# Mutations at the interface of a nanobody with a Rhipicephalus NTF2-related export protein

The nanobody covered a patch of the Rhipicephalus NTF2-related export protein where helices lie beside β-strands and their loops, mixing nonpolar side chains with polar and charged ones. All structures and binding effects described here were computed, and none was measured in a laboratory.

Target sequence: MAGLRGPDARFHQQADQATKAGEDFARLFYDTLEKRRHLLGNFFLDTANLVWNGNPYCTKEAIGRFYESLPACQTDVICADAQPFRGEFVQGQTAIHVVVAGQIKFSGKRWVPYTESFVLTAQDNVWKIAVDTFRFQEPAPM

Starting nanobody: QVQLQESGGGLVQAGGSLRLSCAASGNISLSINTGWYRQAPGKEREFVAAIDMLGETKYADSVKGRFTISRDNAKNTVYLQMNSLKPEDTAVYYCASKLLEYWGQGTQVTVSS

The predicted pose of the binder on its target:
């Protein structure tokens, strides 16, 4: 196939960049969750929303407090995928969707598979989470 | 522990060039939200340049056209190429991971007239 044209060529270039960046973002997120949890709130926009296993949390502050309330944990990312939204769908803003499948182990509990998705966007040239959805793929271990 | 390490500073004559490097230890990717800041004696730290995770760059007006930020993901290193240096560029330059709010120790750049 010859080269891509116009909007599709730009999307493919952004998709390559987003794929690399989204995986790095997810791994940094989980490393921070495990080792530096007090900084995890910094990953979220002031107006971010989290739905964590069906429970909603609004604002960076509430999300940060929620994460700090969780037991110590370990994560194992099995795969991560990312792609940018096409510019025509998100006028005036660049956004990246990241989907993670992995396993999580809270202290004293068994490993449980989970899925998590992030919608990332830039605020003052810093990429942060606008929307985060986390779901255990089995009954919650707590 | 996470450490950011700047290098490449020094003394240079006006009109000259320098290339700064920032490397990170630990599991900290510089591919996400890395920037350069500088602080001259007696002044507040100011923004110089940033590169985001898509490779988009932003510059302070005072350095546009003269400085270029870039990144080598394989080496986990971010660079600041500084051309056409002026005495006003004299400062300690800091690398920062903005998402984690980690800062390097800084590297001195001195531009003589």
């Amino acid at each position: 196939m010859a080269g891509l044209r116009g909007p599709d060529a730009r999307f493919h270039q952004q998709a390559d960049q987003a794929t690399k960046a989204g995986e790095d973002f997810a791994r940094l997120f989980y490393d921070t969750l495990e080792k530096r949890r007090h900084l995890l709130g910094n990953f979220f926009l002031d107006t971010a929303n989290l739905v964590w296993n069906g429970n909603p949390y609004c604002t960076k502050e509430a999300i940060g407090r929620f994460y700090e309330s969780l037991p110590a944990c370990q994560t194992d990312v099995i795969c991560a995928d990312a792609q940018p939204f096409r510019g025509e769908f998100v006028q005036g803003q660049t956004a990246i969707h990241v989907v993670v499948a992995g396993q999580i182990k809270f202290s004293g509990k068994r490993w449980v598979p989970y899925t998590e998705s992030f919608v990332l966007t830039a605020q003052d040239n810093v990429w942060k989470i606008a929307v985060d959805t986390f779901r255990f793929q089995e009954p919650a271990p707590m | 522990q996470v450490q950011l390490q700047e290098s490449g500073g020094g003394l240079v004559q006006a009109g000259g060039s320098l290339r700064l490097s920032c490397a990170a230890s630990g599991n900290i990717s510089l591919s996400i939200n890395t920037g350069w800041y500088r602080q001259a004696p007696g002044k507040e730290r100011e923004f110089v340049a940033a590169i985001d995770m898509l490779g988009e760059t932003k510059y302070a007006d005072s350095v546009k056209g003269r400085f270029t930020i870039s990144r080598d993901n394989a080496k986990n290193t971010v660079y600041l190429q500084m051309n056409s240096l002026k005495p006003e560029d004299t400062a300690v330059y800091y690398c920062a991971s903005k998402l984690l709010e980690y800062w390097g120790q800084g590297t001195q750049v001195t531009v003589s007239s």

Residues are numbered sequentially along each chain, without an antibody numbering scheme, and belong to the nanobody unless assigned to the target. Each mutant was built on and compared with the working design, the best obtained up to that point.

## 1. Asp52Lys + Met53Leu + Leu100Val

In CDR2, Asp52 hydrogen-bonded to target Trp127, and Met53 lay against target Ala21, Ile96, Leu120 and Trp127. Leu100 in CDR3 touched target Leu28 and Phe43. The mutant was predicted to be strongly deleterious and was discarded. It could not be placed reliably on the target. Reversing a charge and reshaping nonpolar contacts may each have contributed.

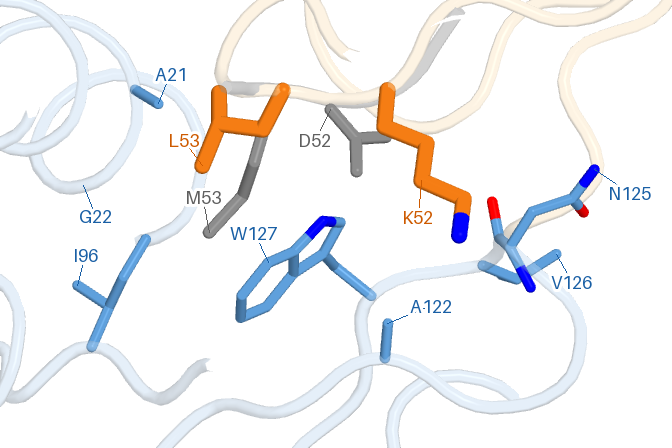
Met53Leu and Asp52Lys laid onto the earlier pose near target Ala21, Ile96 and Trp127, with old side chains gray, new ones orange and target residues blue. Each close-up shows one of several predicted models, with close polar atoms joined by dashes; only those that persist from model to model count as bonds in the text.

## 2. Ser31Ala + Glu56Arg

Ser31 in CDR1 hydrogen-bonded to target Asp24, while Glu56 in CDR2 had no consistent partner. Computed binding stayed about level, and the working design was kept. Ala31 only grazed Asp24, but Arg56 hydrogen-bonded to target Thr94. The loss and gain may have cancelled, or neither mattered much.

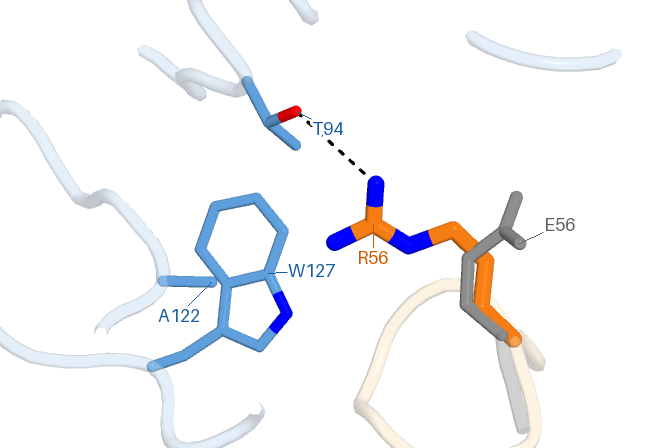
Glu56Arg near target Thr94 and Trp127.

## 3. Ile28Met + Leu54Ile + Glu101Tyr

Ile28 brushed target Leu28, and Glu101 brushed target Asn42. Leu54 rested on target Ala18, Thr94, Ile96 and Trp127. The combination was predicted to be neutral and was not adopted. Met28 packed against target Leu28, Ile54 traded target Ala18 for Gln14, and Tyr101 remained peripheral.

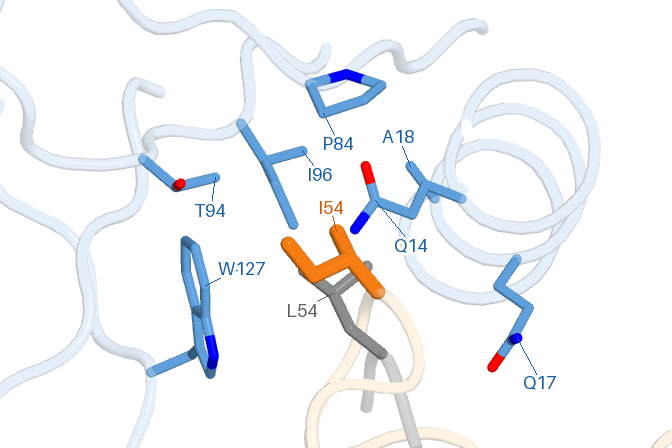
Leu54Ile among target Gln14, Thr94, Ile96 and Trp127.

## 4. Ser31Ala + Glu56Gln + Glu101Asp

Of the original residues, only Ser31 made a firm contact, with target Asp24. The calculation neither favored nor disfavored this mutant, so nothing was carried forward. Gln56 skimmed target Trp127, and Asp101 had no stable contact. Since neither replaced the lost hydrogen bond, the serine hydroxyl appeared dispensable.

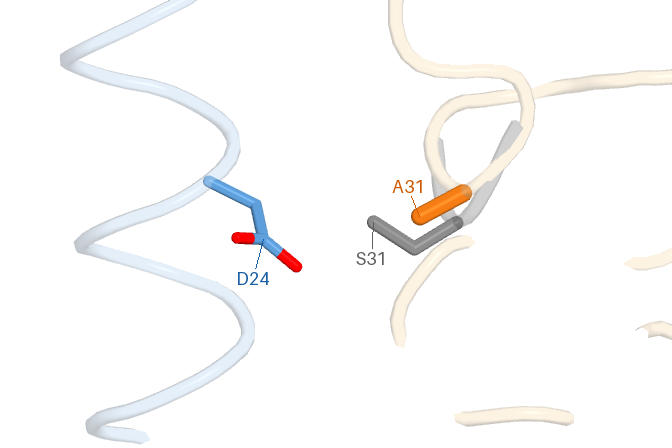
Ser31Ala beside target Asp24.

## 5. Ile32Val + Glu56Ile

Ile32 sat against target Asp24 and Phe25, and Glu56 was unengaged. Predicted binding was essentially unchanged, as was the working design. Val32 kept those neighbors and added target Leu28, while Ile56 found no partner. This helical surface seemed to accommodate the smaller branched side chain.

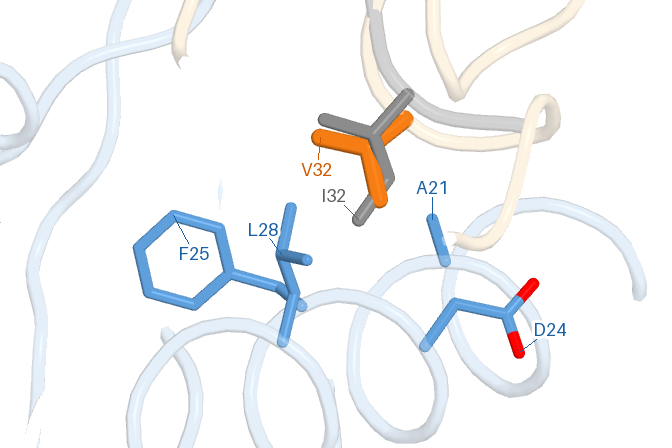
Ile32Val against target Asp24, Phe25 and Leu28.

## 6. Asn33Leu + Met53Leu + Glu101Tyr

Asn33 touched target Val126 and hydrogen-bonded to the backbone of target Trp127. Met53 also contacted Trp127, whereas Glu101 hardly reached target Asn42. These mutations were predicted to impair binding severely and were dropped. No dependable pose emerged. Tyr101 had been tolerated in mutant 3, so suspicion fell on Leu33, whose side chain cannot hydrogen-bond, and Leu53, shared with mutant 1.

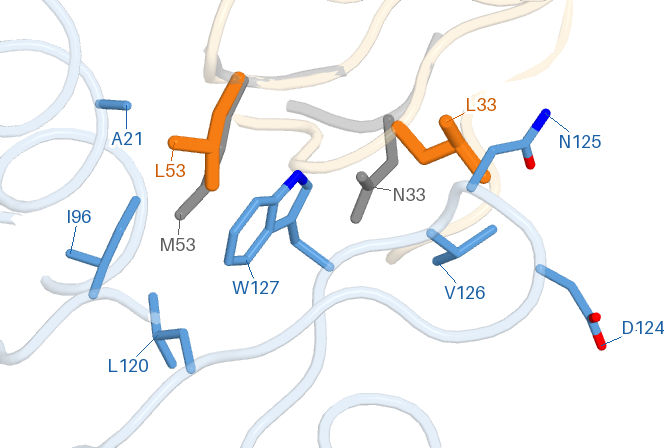
Met53Leu and Asn33Leu laid onto the earlier pose near target Ile96, Val126 and Trp127.

## 7. Ala50Thr + Lys98Ile + Glu101Lys

Ala50, Lys98 and Glu101 made only glancing contact with target Asn125, Val126 and Asn42, respectively. Computed binding went up, and this mutant became the working design. Thr50 hydrogen-bonded to Asn125, Ile98 packed against Val126, and Lys101 settled against Asn42. Backbone hydrogen bonds also appeared from Glu56 to target Asn125 and from Leu99 to target Asn42, although some nonpolar contacts lapsed. Matching polar with polar and nonpolar with nonpolar plausibly helped, but no single mutation could be credited.

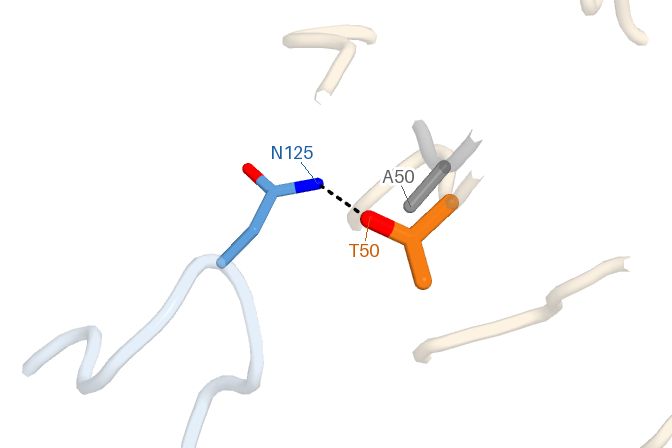
Ala50Thr beside target Asn125.

## 8. Ile28Leu + Leu99Pro

Ile28 now grazed target Arg36. Leu99 lay against target Phe43 and Lys128, besides bonding to target Asn42. The calculation strongly disfavored the pair, which was rejected. Leu28 reached target Leu28, but Pro99 retained only faint contacts. Proline has a short reach and no backbone NH, which probably cost both the packing and the hydrogen bond.

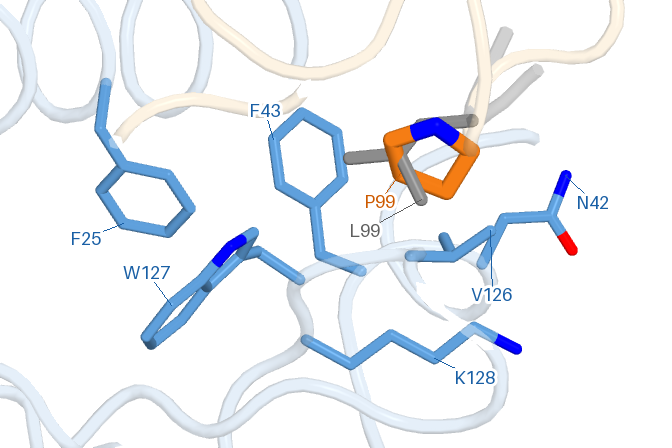
Leu99Pro near target Asn42, Phe43 and Lys128.

## 9. Ile32Leu + Leu54Ile + Glu56Leu

Ile32 contacted target Asp24, Phe25 and Leu28, Leu54 contacted target Gln17, Ile96 and Trp127, and Glu56 bonded to target Asn125. The mutant scored below the working design in the calculation and was set aside. Leu32 added target Ala21, but Ile54 left Gln17 and Ile96 for target Thr94, and Leu56 lost the hydrogen bond. These losses may have outweighed the added packing, though Ile54 had been tolerated in mutant 3.

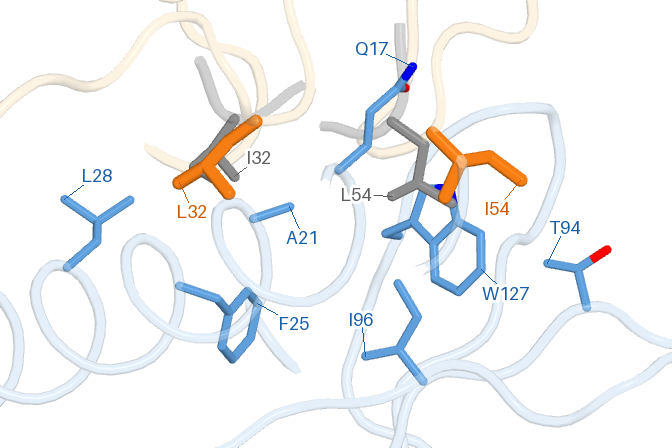
Leu54Ile and Ile32Leu near target Phe25, Leu28, Thr94 and Trp127.

## 10. Asn27Gly + Asn33Gly + Lys101Ala

Asn27 hydrogen-bonded to target Asp31, Asn33 held the backbone of target Trp127, and Lys101 leaned on target Asn42. Computed binding fell sharply, and the mutant was not retained. Neither glycine kept a stable contact, Ala101 merely brushed target Phe43, and the nanobody shifted. Removing these polar side chains likely removed interactions that set its position.

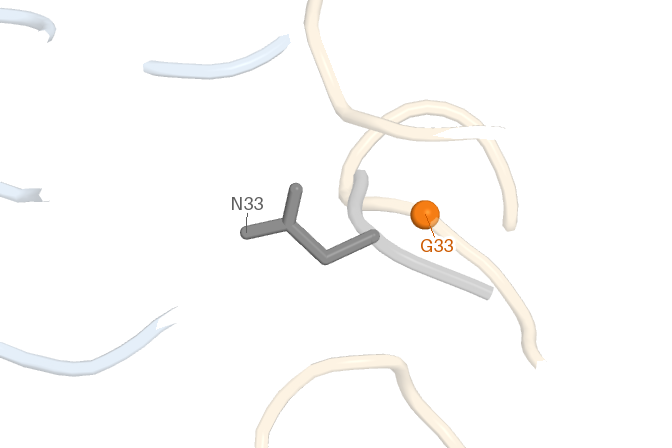
Asn33Gly with the old binder laid onto the new pose, where no target residue is close enough to be drawn.

## 11. Ile28Gln + Asp52Asn + Leu99Asp

Ile28 was marginal, Asp52 touched target Asn125 and hydrogen-bonded to target Trp127, and Leu99 engaged target Asn42, Phe43 and Lys128. The set was predicted to be deleterious and went no further. Gln28 replaced Asn27 as the partner of target Asp31, and Asn52 bonded to Asn125 instead of Trp127. Asp99 kept only Phe43, an aromatic neighbor that probably suited leucine better than a carboxylate.

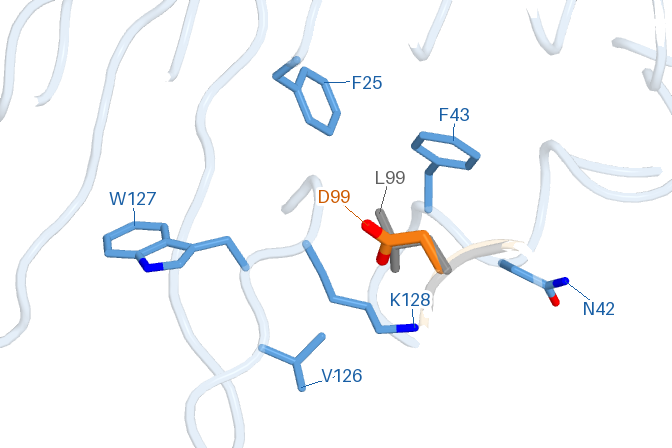
Leu99Asp near target Phe25, Phe43 and Lys128.

## 12. Ile32Arg + Asn33Phe + Thr50Gln

Ile32 lay on the helix carrying target Phe25, while Asn33 and Thr50 hydrogen-bonded to target Trp127 and Asn125, respectively. A large loss of binding was predicted, leaving the working design in place. The complex could not be modelled with confidence. Every replacement was larger, so crowding was a plausible cause, along with the loss of the Asn33 amide.

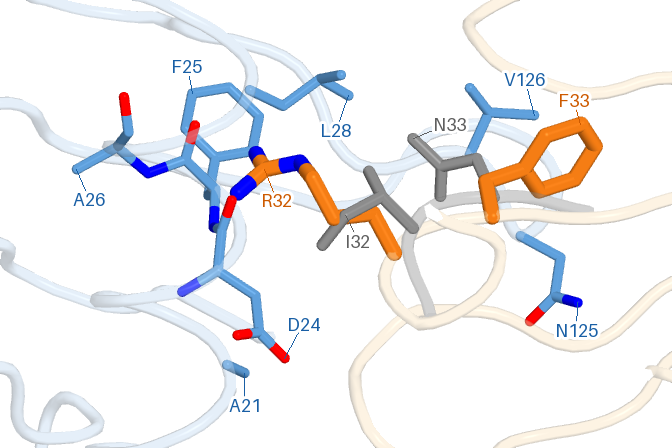
Ile32Arg and Asn33Phe laid onto the earlier pose near target Asp24, Phe25, Leu28 and Val126.

## 13. Thr50Ala + Gly55Asp + Lys101Leu

Thr50 bonded to target Asn125, Gly55 had no regular contact, and Lys101 touched target Asn42. This mutant scored far below the working design in the prediction and was discarded. The pose moved, with Asp55 meeting target Gln17 and Leu101 reaching target Phe43. Ala50, Asp52 and Glu56 all lost interactions with Asn125, suggesting that CDR2 had been unseated, perhaps by losing the threonine hydroxyl or the glycine's flexibility.

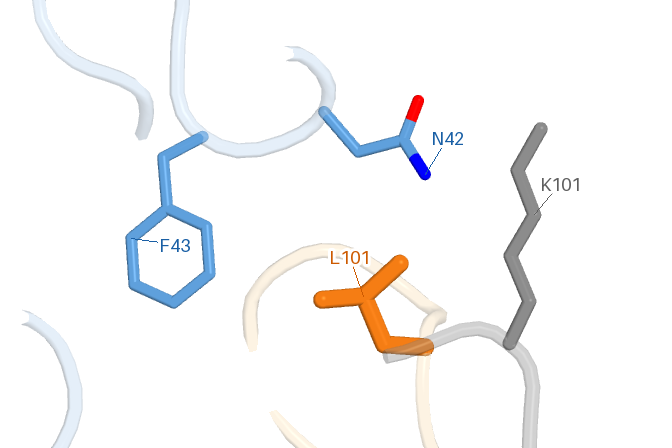
Lys101Leu beside target Asn42 and Phe43.

## 14. Asn27Glu + Ile98Phe + Leu100Ile

Asn27 bonded to target Asp31, Ile98 covered target Val126, and Leu100 touched target Leu39 and Phe43. The changes were strongly disfavored by the calculation, and none was kept. Glu27 formed a salt bridge with target Lys35 but lay near the like charge of Asp31. Phe98 stayed on Val126, Ile100 exchanged Leu39 for target Leu28, and Thr50 lost hydrogen bonding to target Asn125. Repulsion and altered CDR3 shape were both possible causes.

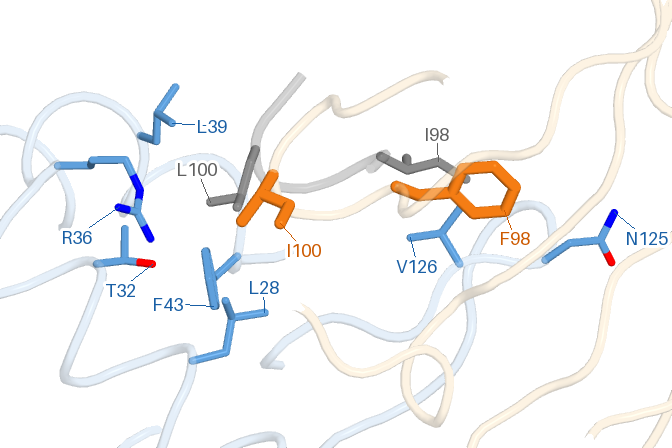
Leu100Ile and Ile98Phe near target Leu28, Leu39, Phe43 and Val126.

## 15. Ser31Ala + Ile32Val

Ser31 hydrogen-bonded to target Asp24, and Ile32 rested on target Asp24, Phe25 and Leu28. The pair was predicted to improve binding and entered the working design. Ala31 packed against Asp24, and Val32 kept the same partners as isoleucine. The contacts did not explain the gain, and each mutation had previously appeared in neutral mutants.

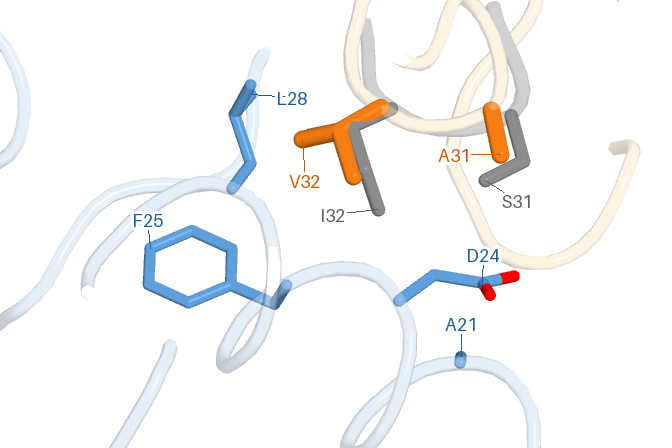
Ile32Val and Ser31Ala against target Asp24, Phe25 and Leu28.

## 16. Thr34Val + Leu54Phe + Glu56Arg

Thr34 had no steady partner on the target. Leu54 touched target Gln17, Ala21, Ile96 and Trp127, and Glu56 made a backbone hydrogen bond with target Asn125. This mutant was predicted to be beneficial and was adopted. Phe54 kept that packing and added target Ala18, though a backbone hydrogen bond with Gln17 disappeared. Arg56 preserved the Asn125 bond, and Val34 remained out of contact. The ring may have covered this largely nonpolar patch better, but its effect was not isolated.

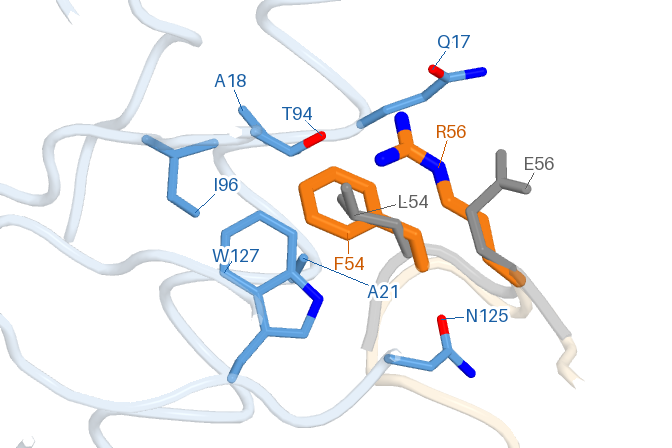
Leu54Phe and Glu56Arg near target Gln17, Ala18, Ile96, Asn125 and Trp127.

## The resulting design

Mutant 16, which also carried the mutations of mutants 7 and 15, was the best overall. It was predicted to bind far better than the starting nanobody, with a confidently modelled interface.

Final nanobody: QVQLQESGGGLVQAGGSLRLSCAASGNISLAVNVGWYRQAPGKEREFVATIDMFGRTKYADSVKGRFTISRDNAKNTVYLQMNSLKPEDTAVYYCASILLKYWGQGTQVTVSS

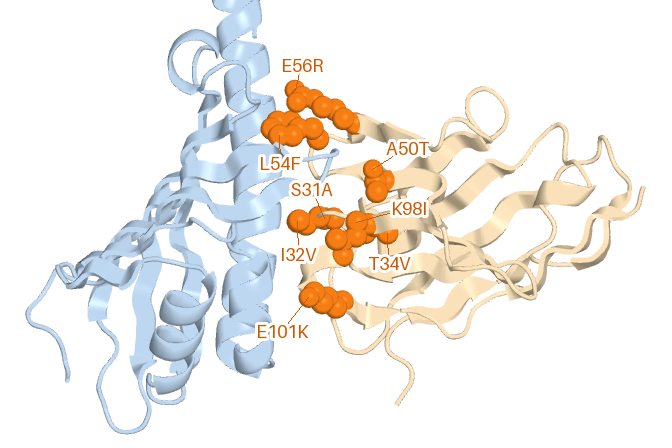
The final complex, with the target pale blue, the binder pale orange and side chains that differ from the start as orange spheres.

## What the predictions favored against this target

Because mutations were always combined, preferences at single positions remained inferences. Around target Asn125 and Trp127, the predictions favored compact polar side chains: Asn33, Thr50 and Asp52. Every mutant that replaced one of these fared worse.

Nonpolar residues were favored around that polar center, with Met53 and Phe54 against target Ala21 and Trp127, and Ile98 on target Val126. Small Ala31 and Val32 suited the helix bearing target Asp24 and Phe25, while Leu99 and Leu100 covered target Phe43. Lys101 beside target Asn42 accompanied a gain, and position 56 accepted varied side chains.

Changes to avoid, judging from the disfavored mutants, included leucine at 53, proline or aspartate at 99, β-branched residues at 100, leucine or arginine at 32, and a negative charge facing target Asp31.